The target is a general odorant-binding protein from Chrysopinae.

Target sequence: MMKYSIINLLICIIFIFNNAENSTANVAMLMEWGQGLMAMTQKFTNAKNECFNMGKIAPAELQSIDFTQIFSRNQKCYLACIYKLAGVMHLGRFNPDGFIQMIPEETLRLDKTGILQRFKSFSARCNAAINQQFSAGNASDECDIAGLIAKCFKQQGNSPLSQHG

Starting minibinder: MTAKEEKKANVLFFGSFEKENFKDDDDNDDVLEFIDELTDDVLDLVDDDDDITIEELEEKMVFRYIRFLFTKFLFSR

Backbone model:
């Protein structure tokens, strides 16, 4: 029955009374993005399960992922299946704004921190890098493109979204 | 309350709030485990970086979660 913990609500109220303006804005933003992340998780869960049930990948290939290694062909095509179902890929290419369709309109309208715009910028840079690899002949199909999407998103230390202030 | 305590309270609240979204379904154990790891990692950043703002911490939590969804989550079973 309880969708939200009474303890979480009480913590929020106590925190608001002690640090009203800054705490209230931060909590509201986190709750709104929390719902957006839940919606994205559900979309990827459904796509992941559908592509697994279609036989796109063997169970053994799911459990030994090292993003520093080259993905197998089957792993790339499994990712392509998922990304197409999730709207991340369209017509065999990365759709850098496709992630927006996974996020509820309420989260999109209420994002006052600019997180959405900064993620759009990150996604656009991934798209540019992937298109350069495709034009150079280093990716020949949607499976190759899907592998490049995953590696771009896994990239550490180079995301503008992880800058320290 | 110190600035570090306030930042940690926000990180802990996010982790707790997000986990409530997934506690009703046993199939979400991988997501719950990731949220715990994310929370711990971001709490370490609060200790390690006196200049990091609450807004930067929130962005890191959201973006690291999205990175997880696009990558490691797709290979978990």
């Amino acid at each position: 029955m309880m969708k939200y913990s009474i303890i979480n609500l009480l913590i929020c109220i106590i925190f608001i009374f002690n640090n009203a303006e800054n705490s209230t804005a931060n909590v509201a933003m986190l709750m709104e993005w929390g719902q957006g992340l839940m919606a994205m998780t559900q979309k990827f869960t459904n796509a992941k399960n559908e592509c697994f049930n279609m036989g796109k990948i063997a169970p053994a290939e799911l459990q030994s992922i090292d993003f520093t290694q080259i993905f197998s062909r089957n792993q790339k095509c499994y990712l392509a299946c998922i990304y197409k179902l999730a709207g991340v890929m369209h017509l065999g290419r990365f759709n850098p704004d496709g992630f927006i369709q996974m996020i509820p309109e309420e989260t999109l309208r209420l994002d006052k921190t600019g997180i959405l715009q900064r993620f759009k910028s990150f996604s656009a840079r991934c798209n540019a890098a992937i298109n350069q690899q495709f034009s150079a002949g280093n990716a020949s199909d949607e499976c190759d493109i899907a592998g490049l999407i995953a590696k771009c998103f896994k990239q550490q230390g180079n995301s503008p979204l992880s800058q320290h202030g | 309350m110190t600035a570090k305590e306030e930042k940690k309270a926000n990180v802990l609240f996010f982790g707790s709030f997000e986990k409530e979204n997934f506690k009703d379904d046993d199939d979400n154990d991988d997501v719950l485990e990731f949220i715990d790891e994310l929370t711990d990692d971001v709490l370490d950043l609060v200790d390690d970086d006196d200049d990091i703002t609450i807004e930067e911490l929130e962005e890191k939590m959201v973006f690291r979660y999205i990175r997880f969804l696009f990558t490691k989550f797709l290979f978990s079973r």

Every structure and outcome here is a computer prediction, with nothing measured in a lab.

## Round 1: positions 66 and 73

Binder Ile66 goes to Thr and Phe73 to Tyr, both in helix 3. Ile66 rests on target Leu37, Met40 and Phe119, and Phe73 on target Thr41, Phe44 and Thr45. With both changes present, the binder's predicted hold loosens sharply. The pose shifts, Thr66 trades target Met40 and Phe119 for Trp33 and Ile115, and Tyr73 loses target Phe44 and Thr45. Polar threonine may suit this greasy patch poorly, though neither change is tested alone.

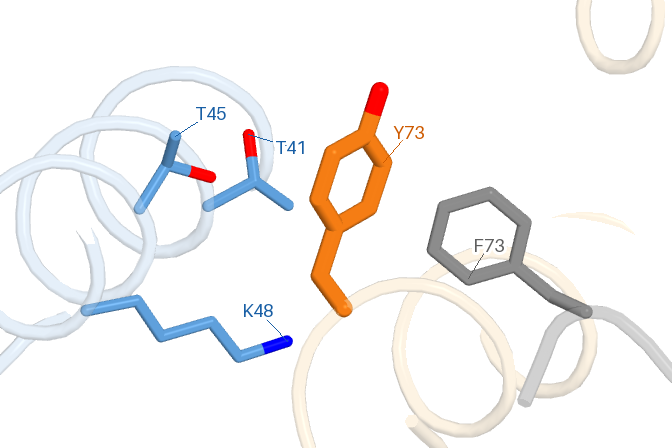
Phe73 to Tyr near target Thr41, Thr45 and Lys48, with the old binder overlaid on the new pose (old side chain gray, new orange, target blue). Here and below, any dashes link polar atoms that lie close in one sampled model; the text follows the consensus of the predictions, so the two can differ.

## Round 2: positions 30 and 56

Binder Asp30 goes to Pro in helix 2, and Glu56 to Asp in helix 3. Neither has a steady target contact. The modelled interaction suffers. The replacements make no steady contact either, yet the pose moves and helix 1 loses packing. Both favor helices less than the originals, so the cost may lie in the binder's fold.

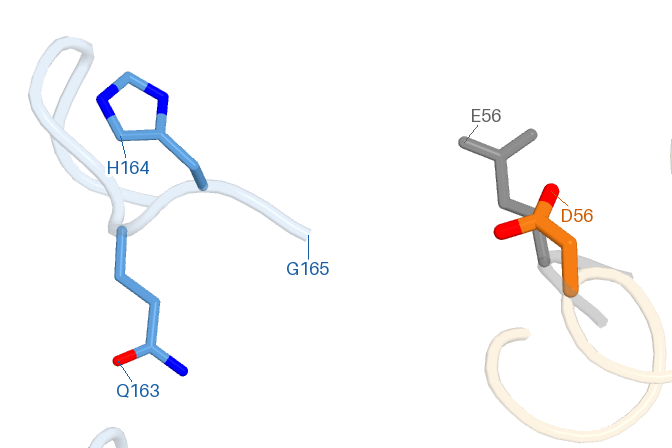
Glu56 to Asp, with target Gln163, His164 and Gly165.

## Round 3: positions 20, 22 and 60

The binder changes are Glu20 to Tyr, Phe22 to Gln and Lys60 to Leu. Glu20 has no steady partner, Phe22 lies against target Met38 and Thr41, and Lys60 hydrogen-bonds to the target's Ser162 backbone. The predicted interface is less stable. In a shifted pose, Tyr20 and Gln22 make no lasting contact and Leu60 only grazes target Leu161. Losing the nonpolar contact at 22 or the hydrogen bond could explain it.

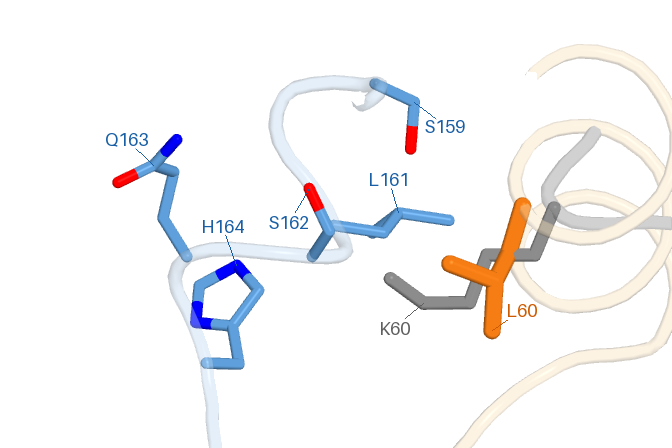
Lys60 to Leu, with target Ser159, Leu161 and Ser162.

## Round 4: positions 63, 65 and 75

Binder Phe63 goes to Val, Tyr65 to His and Phe75 to Tyr. On the target, Phe63 covers Ile115, Arg118 and Phe119, Tyr65 meets Leu37 and Thr41, and Phe75 fills a pocket including Ile57, Leu62, Phe67, Tyr78 and Leu79. Incorporating these changes is expected to reduce affinity greatly. The pose shifts, and although His65 keeps its partners, Val63 loses its original ones and Tyr75 misses much of the pocket. Valine is probably too short, and a hydroxyl may be unwelcome in that largely nonpolar pocket.

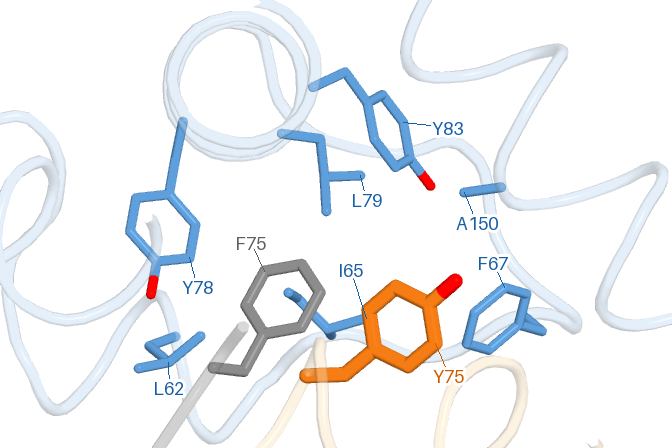
Phe75 to Tyr, with target Leu62, Ile65, Phe67, Tyr78 and Leu79.

## Round 5: positions 67, 72 and 77

Binder Arg67 goes to Ser, Lys72 to Asp and Arg77 to Gln. Arg67 hydrogen-bonds to the backbone of target Phe153 and Lys154, Lys72 touches target Phe67 and sits near Lys154, and Arg77 leans on target Phe52 and Leu62. Together the changes favor binding in the prediction, and this variant becomes the parent sequence. Asp72 forms a salt bridge with target Lys154, while Ser67 and Gln77 make only light contact. Turning repulsion into attraction is the likeliest reason, though it isn't isolated.

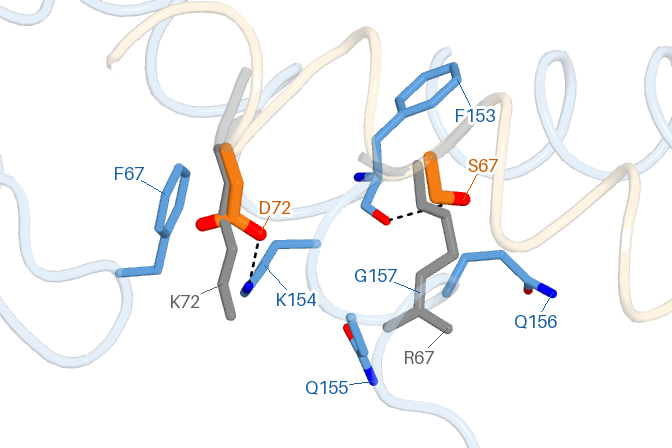
Arg67 to Ser and Lys72 to Asp, with target Phe67, Phe153 and Lys154.

## Round 6: positions 13 and 19

In binder helix 1, Phe13 goes to Glu and Lys19 to Val. Phe13 nestles among target Ile13, Ile16, Val27, Leu30 and Met31, while Lys19 has no steady partner. The variant's affinity is estimated to be lower than the parent sequence's. Neither new residue holds a contact, and the pose shifts. A carboxylate is probably a poor match for that hydrophobic cluster.

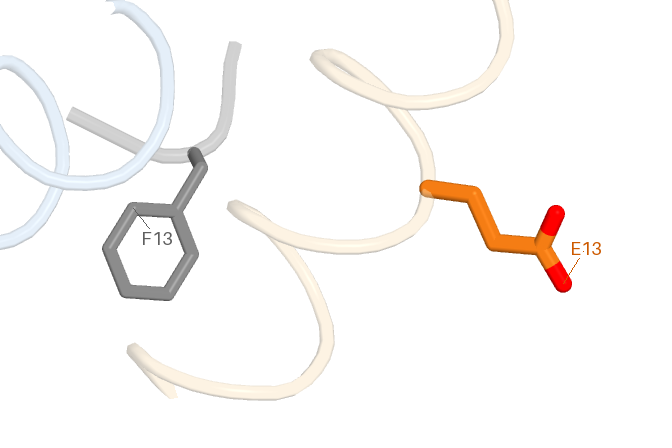
Phe13 to Glu, with the old binder overlaid on the new pose and no target residue close enough to draw.

## Round 7: positions 13 and 58

Binder Phe13 goes to Tyr, at the same cluster, and Glu58 goes to Arg, where helix 3 touches target Met29, Leu30 and Ile115. With these changes, the computed hold on the target loosens. Tyr13 reaches only target Cys12 and Met31, and Arg58 loses target Ile115. Both sites are nonpolar, so the hydroxyl, the bulky positive side chain or both may fit badly.

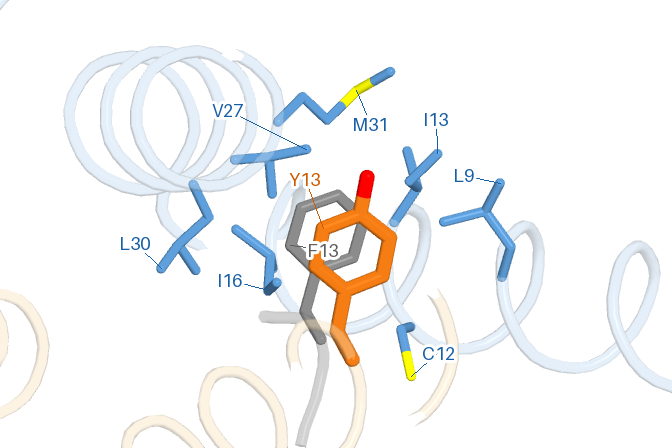
Phe13 to Tyr, with target Cys12, Val27, Leu30 and Met31.

## Round 8: positions 41 and 63

Binder Asp41, which brushes target Leu161, goes to Asn. Binder Phe63, on target Ile115, Arg118 and Phe119, goes to Tyr. The predicted interaction suffers. Asn41 has no steady contact, and Tyr63 gains a hydrogen bond to the target's Phe119 backbone but loses Ile115. That bond may not repay the cost of burying a hydroxyl.

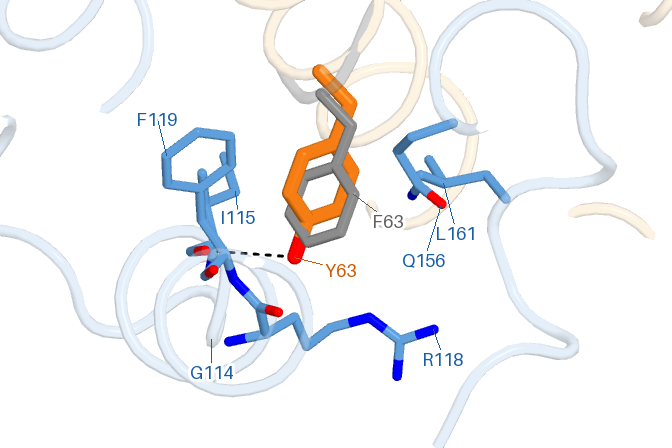
Phe63 to Tyr, with target Ile115, Arg118 and Phe119.

## Round 9: positions 63 and 66

Binder Phe63 goes to Met and Ile66 to Val. Both touch target Phe119, with Ile66 also on target Leu37 and Met40. The modelled interface is about as stable as before, and the parent sequence stays. Met63 meets target Phe119 and Gln156, while Val66 reaches target Met40, Phe99, Phe119 and Phe153. Valine is close to threonine in shape, so the contrast with round 1 suggests that position 66 needs to stay nonpolar.

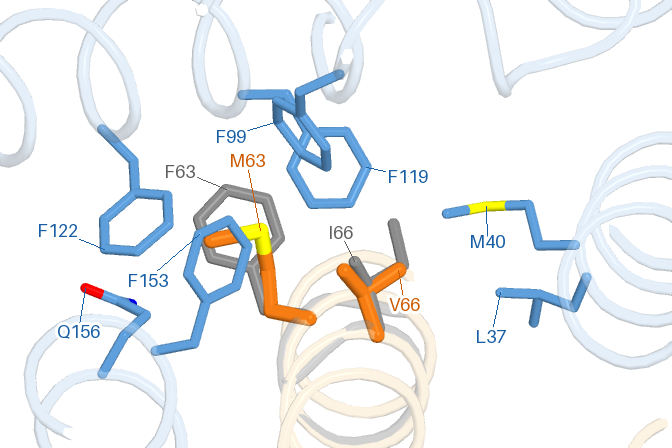
Ile66 to Val and Phe63 to Met, with target Met40, Phe99, Phe119 and Phe153.

## Round 10: positions 49, 73 and 74

The binder changes are Asp49 to Lys, Phe73 to Glu and Leu74 to Ile. Asp49 is a loop residue with no steady partner. Phe73 lies along target Thr41, Phe44, Thr45 and Lys48, and Leu74 sits among target Phe44, Leu79, Ile82 and Tyr83. Incorporating all three is predicted to reduce affinity severely. No reliable pose emerges, so new contacts can't be read. From chemistry alone, a charge replacing the ring at 73 is suspect, as is isoleucine's branching close to the backbone.

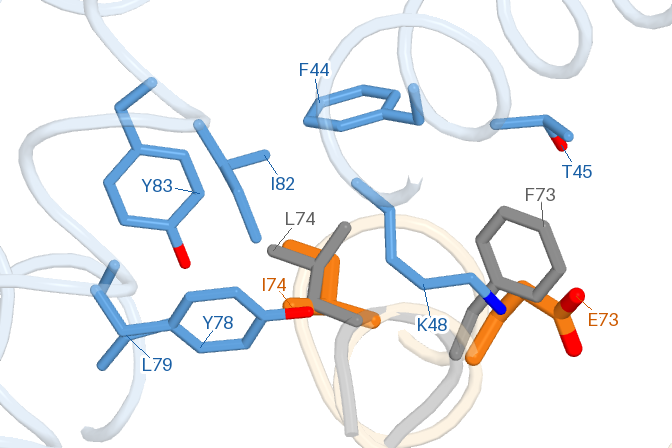
Leu74 to Ile and Phe73 to Glu, with target Phe44, Lys48, Leu79 and Tyr83.

## Round 11: positions 18 and 63

Binder Glu18, which lies against target Gly34, goes to Lys. Binder Phe63, over target Ile115, Arg118 and Phe119, goes to Leu. Applied to the parent sequence, the pair strongly disfavors binding in the model. Lys18 only skims the target, Leu63 loses target Arg118, and helix 1 sheds contacts. Met63 also gave up that arginine in round 9 at no net cost, so its loss doesn't explain a drop this large.

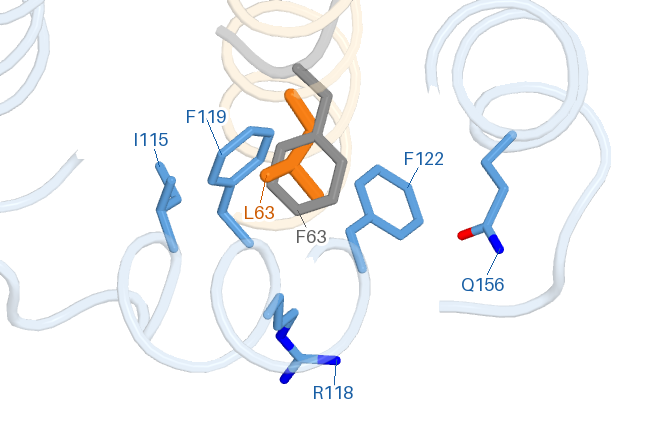
Phe63 to Leu, with target Ile115, Arg118 and Phe119.

## Round 12: positions 36 and 74

Binder Asp36, with no steady contact, goes to Thr. Binder Leu74, among target Phe44, Leu79, Ile82 and Tyr83, goes to Met. Estimated affinity is close to that of the parent sequence, which is kept. Thr36 stays out of the interface, while Met74 loses target Tyr83 but keeps the other three and the backbone hydrogen bond to target Tyr78. A flexible nonpolar chain seems able to stand in for leucine.

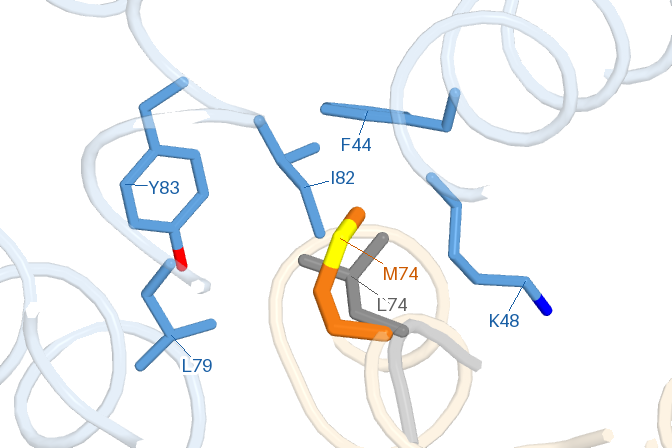
Leu74 to Met, with target Phe44, Leu79, Ile82 and Tyr83.

## Round 13: positions 63 and 69

Binder Phe63 goes to Met again, at the target's Phe119 patch, and Leu69, which touches target Met40, Thr41 and Phe44, goes to Tyr. With this pair present, the predicted hold loosens markedly. The pose shifts, Met63 meets target Phe119 and Phe122, and Tyr69 loses target Phe44. Since Met63 was tolerated alongside Val66, the bulk of Tyr69 is the likelier cause.

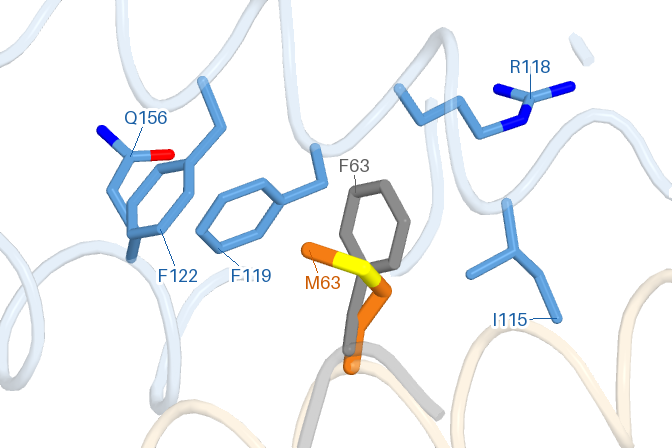
Phe63 to Met, with target Ile115, Phe119 and Phe122.

## Round 14: positions 10 and 58

Binder Asn10, touching target Leu30, goes to Phe. Binder Glu58, on target Met29, Leu30 and Ile115, goes to Leu. The computed interaction benefits, making this the new parent sequence. Phe10 spreads over target Phe15, Asn26, Met29 and Leu30, and Leu58 settles against target Met29, Trp33 and Ile115. Both probably help bury a greasy surface that polar residues covered poorly, which also fits Arg58 in round 7. Their separate shares are unknown.

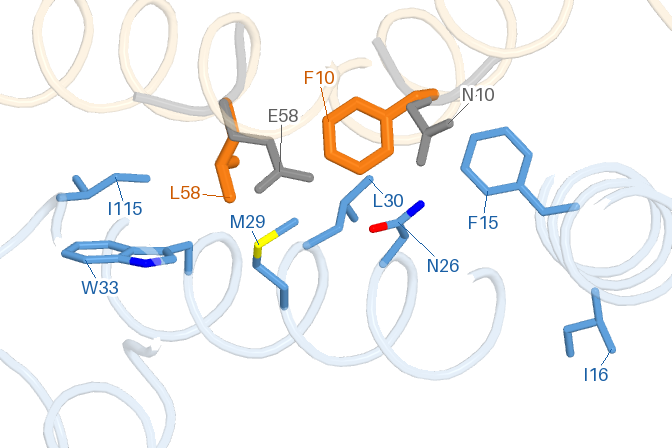
Glu58 to Leu and Asn10 to Phe, with target Phe15, Met29, Leu30 and Trp33.

## Round 15: positions 17, 22 and 73

Binder Phe17 goes to Tyr, Phe22 to Leu and Phe73 to Tyr. On the target, Phe17 touches Tyr4, Leu30, Met31 and Gly34, Phe22 touches Met38 and Thr41, and Phe73 touches Thr41, Phe44 and Thr45. The predicted interface is about as stable as before, so the changes aren't carried forward. Tyr17 hydrogen-bonds to target Gln35, Tyr73 does so to target Thr45, and Leu22 retains target Thr41. These hydroxyls are plausibly tolerated because they find partners, which points further toward Thr66 as the trouble in round 1.

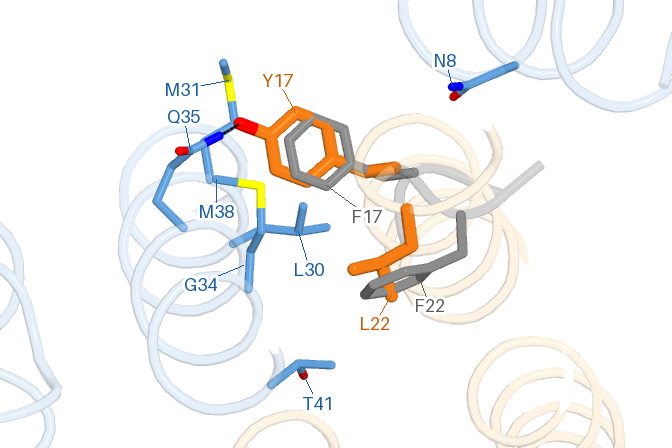
Phe17 to Tyr and Phe22 to Leu, with target Met31, Gln35, Met38 and Thr41.

## Round 16: positions 54, 64 and 70

Binder Ile54 goes to His, Arg64 to His and Phe70 to Val. Ile54 touches target Asn26, Arg64 hydrogen-bonds to the backbone of target Gly157 and Ser159, and Phe70 sits among target Phe44, Tyr83, Val88, Phe99 and Phe153. Incorporating them is expected to leave affinity about the same, and the parent sequence stands. His54 adds a hydrogen bond to target Asn26, His64 keeps the one to target Ser159, and Val70 loses only target Val88. Small gains and losses may cancel.

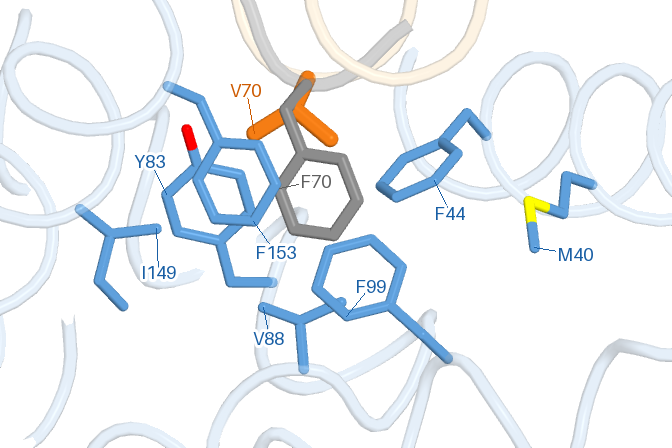
Phe70 to Val, with target Phe44, Tyr83, Val88, Phe99 and Phe153.

## What the predictions favor

The best design comes from round 14 and is predicted to bind better than the start, with a confidently modelled interface. It carries Asn10 to Phe, Glu58 to Leu, Arg67 to Ser, Lys72 to Asp and Arg77 to Gln.

Final sequence: MTAKEEKKAFVLFFGSFEKENFKDDDDNDDVLEFIDELTDDVLDLVDDDDDITIEELLEKMVFRYISFLFTDFLFSQ

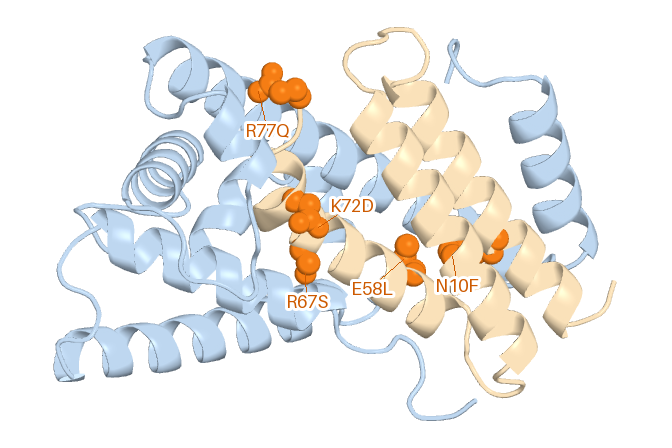
The final complex, with the target pale blue, the binder pale orange and side chains that differ from the start as orange spheres.

Binder helix 3 carries most of the interface. The predictions favor nonpolar side chains there: Leu58, Phe63, Ile66, Leu69, Phe70, Leu74 and Phe75, with an aromatic ring at 73 and an acid at 72 facing target Lys154. In helix 1, they favor Phe10 and Phe13 against the greasy surface around target Leu30. Met63 with Val66, Val70, Met74 and tyrosines at 17 and 73 appear tolerable in the combinations tried.

Because changes came in groups, the cautions are inferences. The predictions argue against charge at binder positions 13, 58 and 73, hydroxyls at 13, 63, 66 and 75, a short side chain at 63, extra bulk at 69, and helix-weakening residues even away from the interface.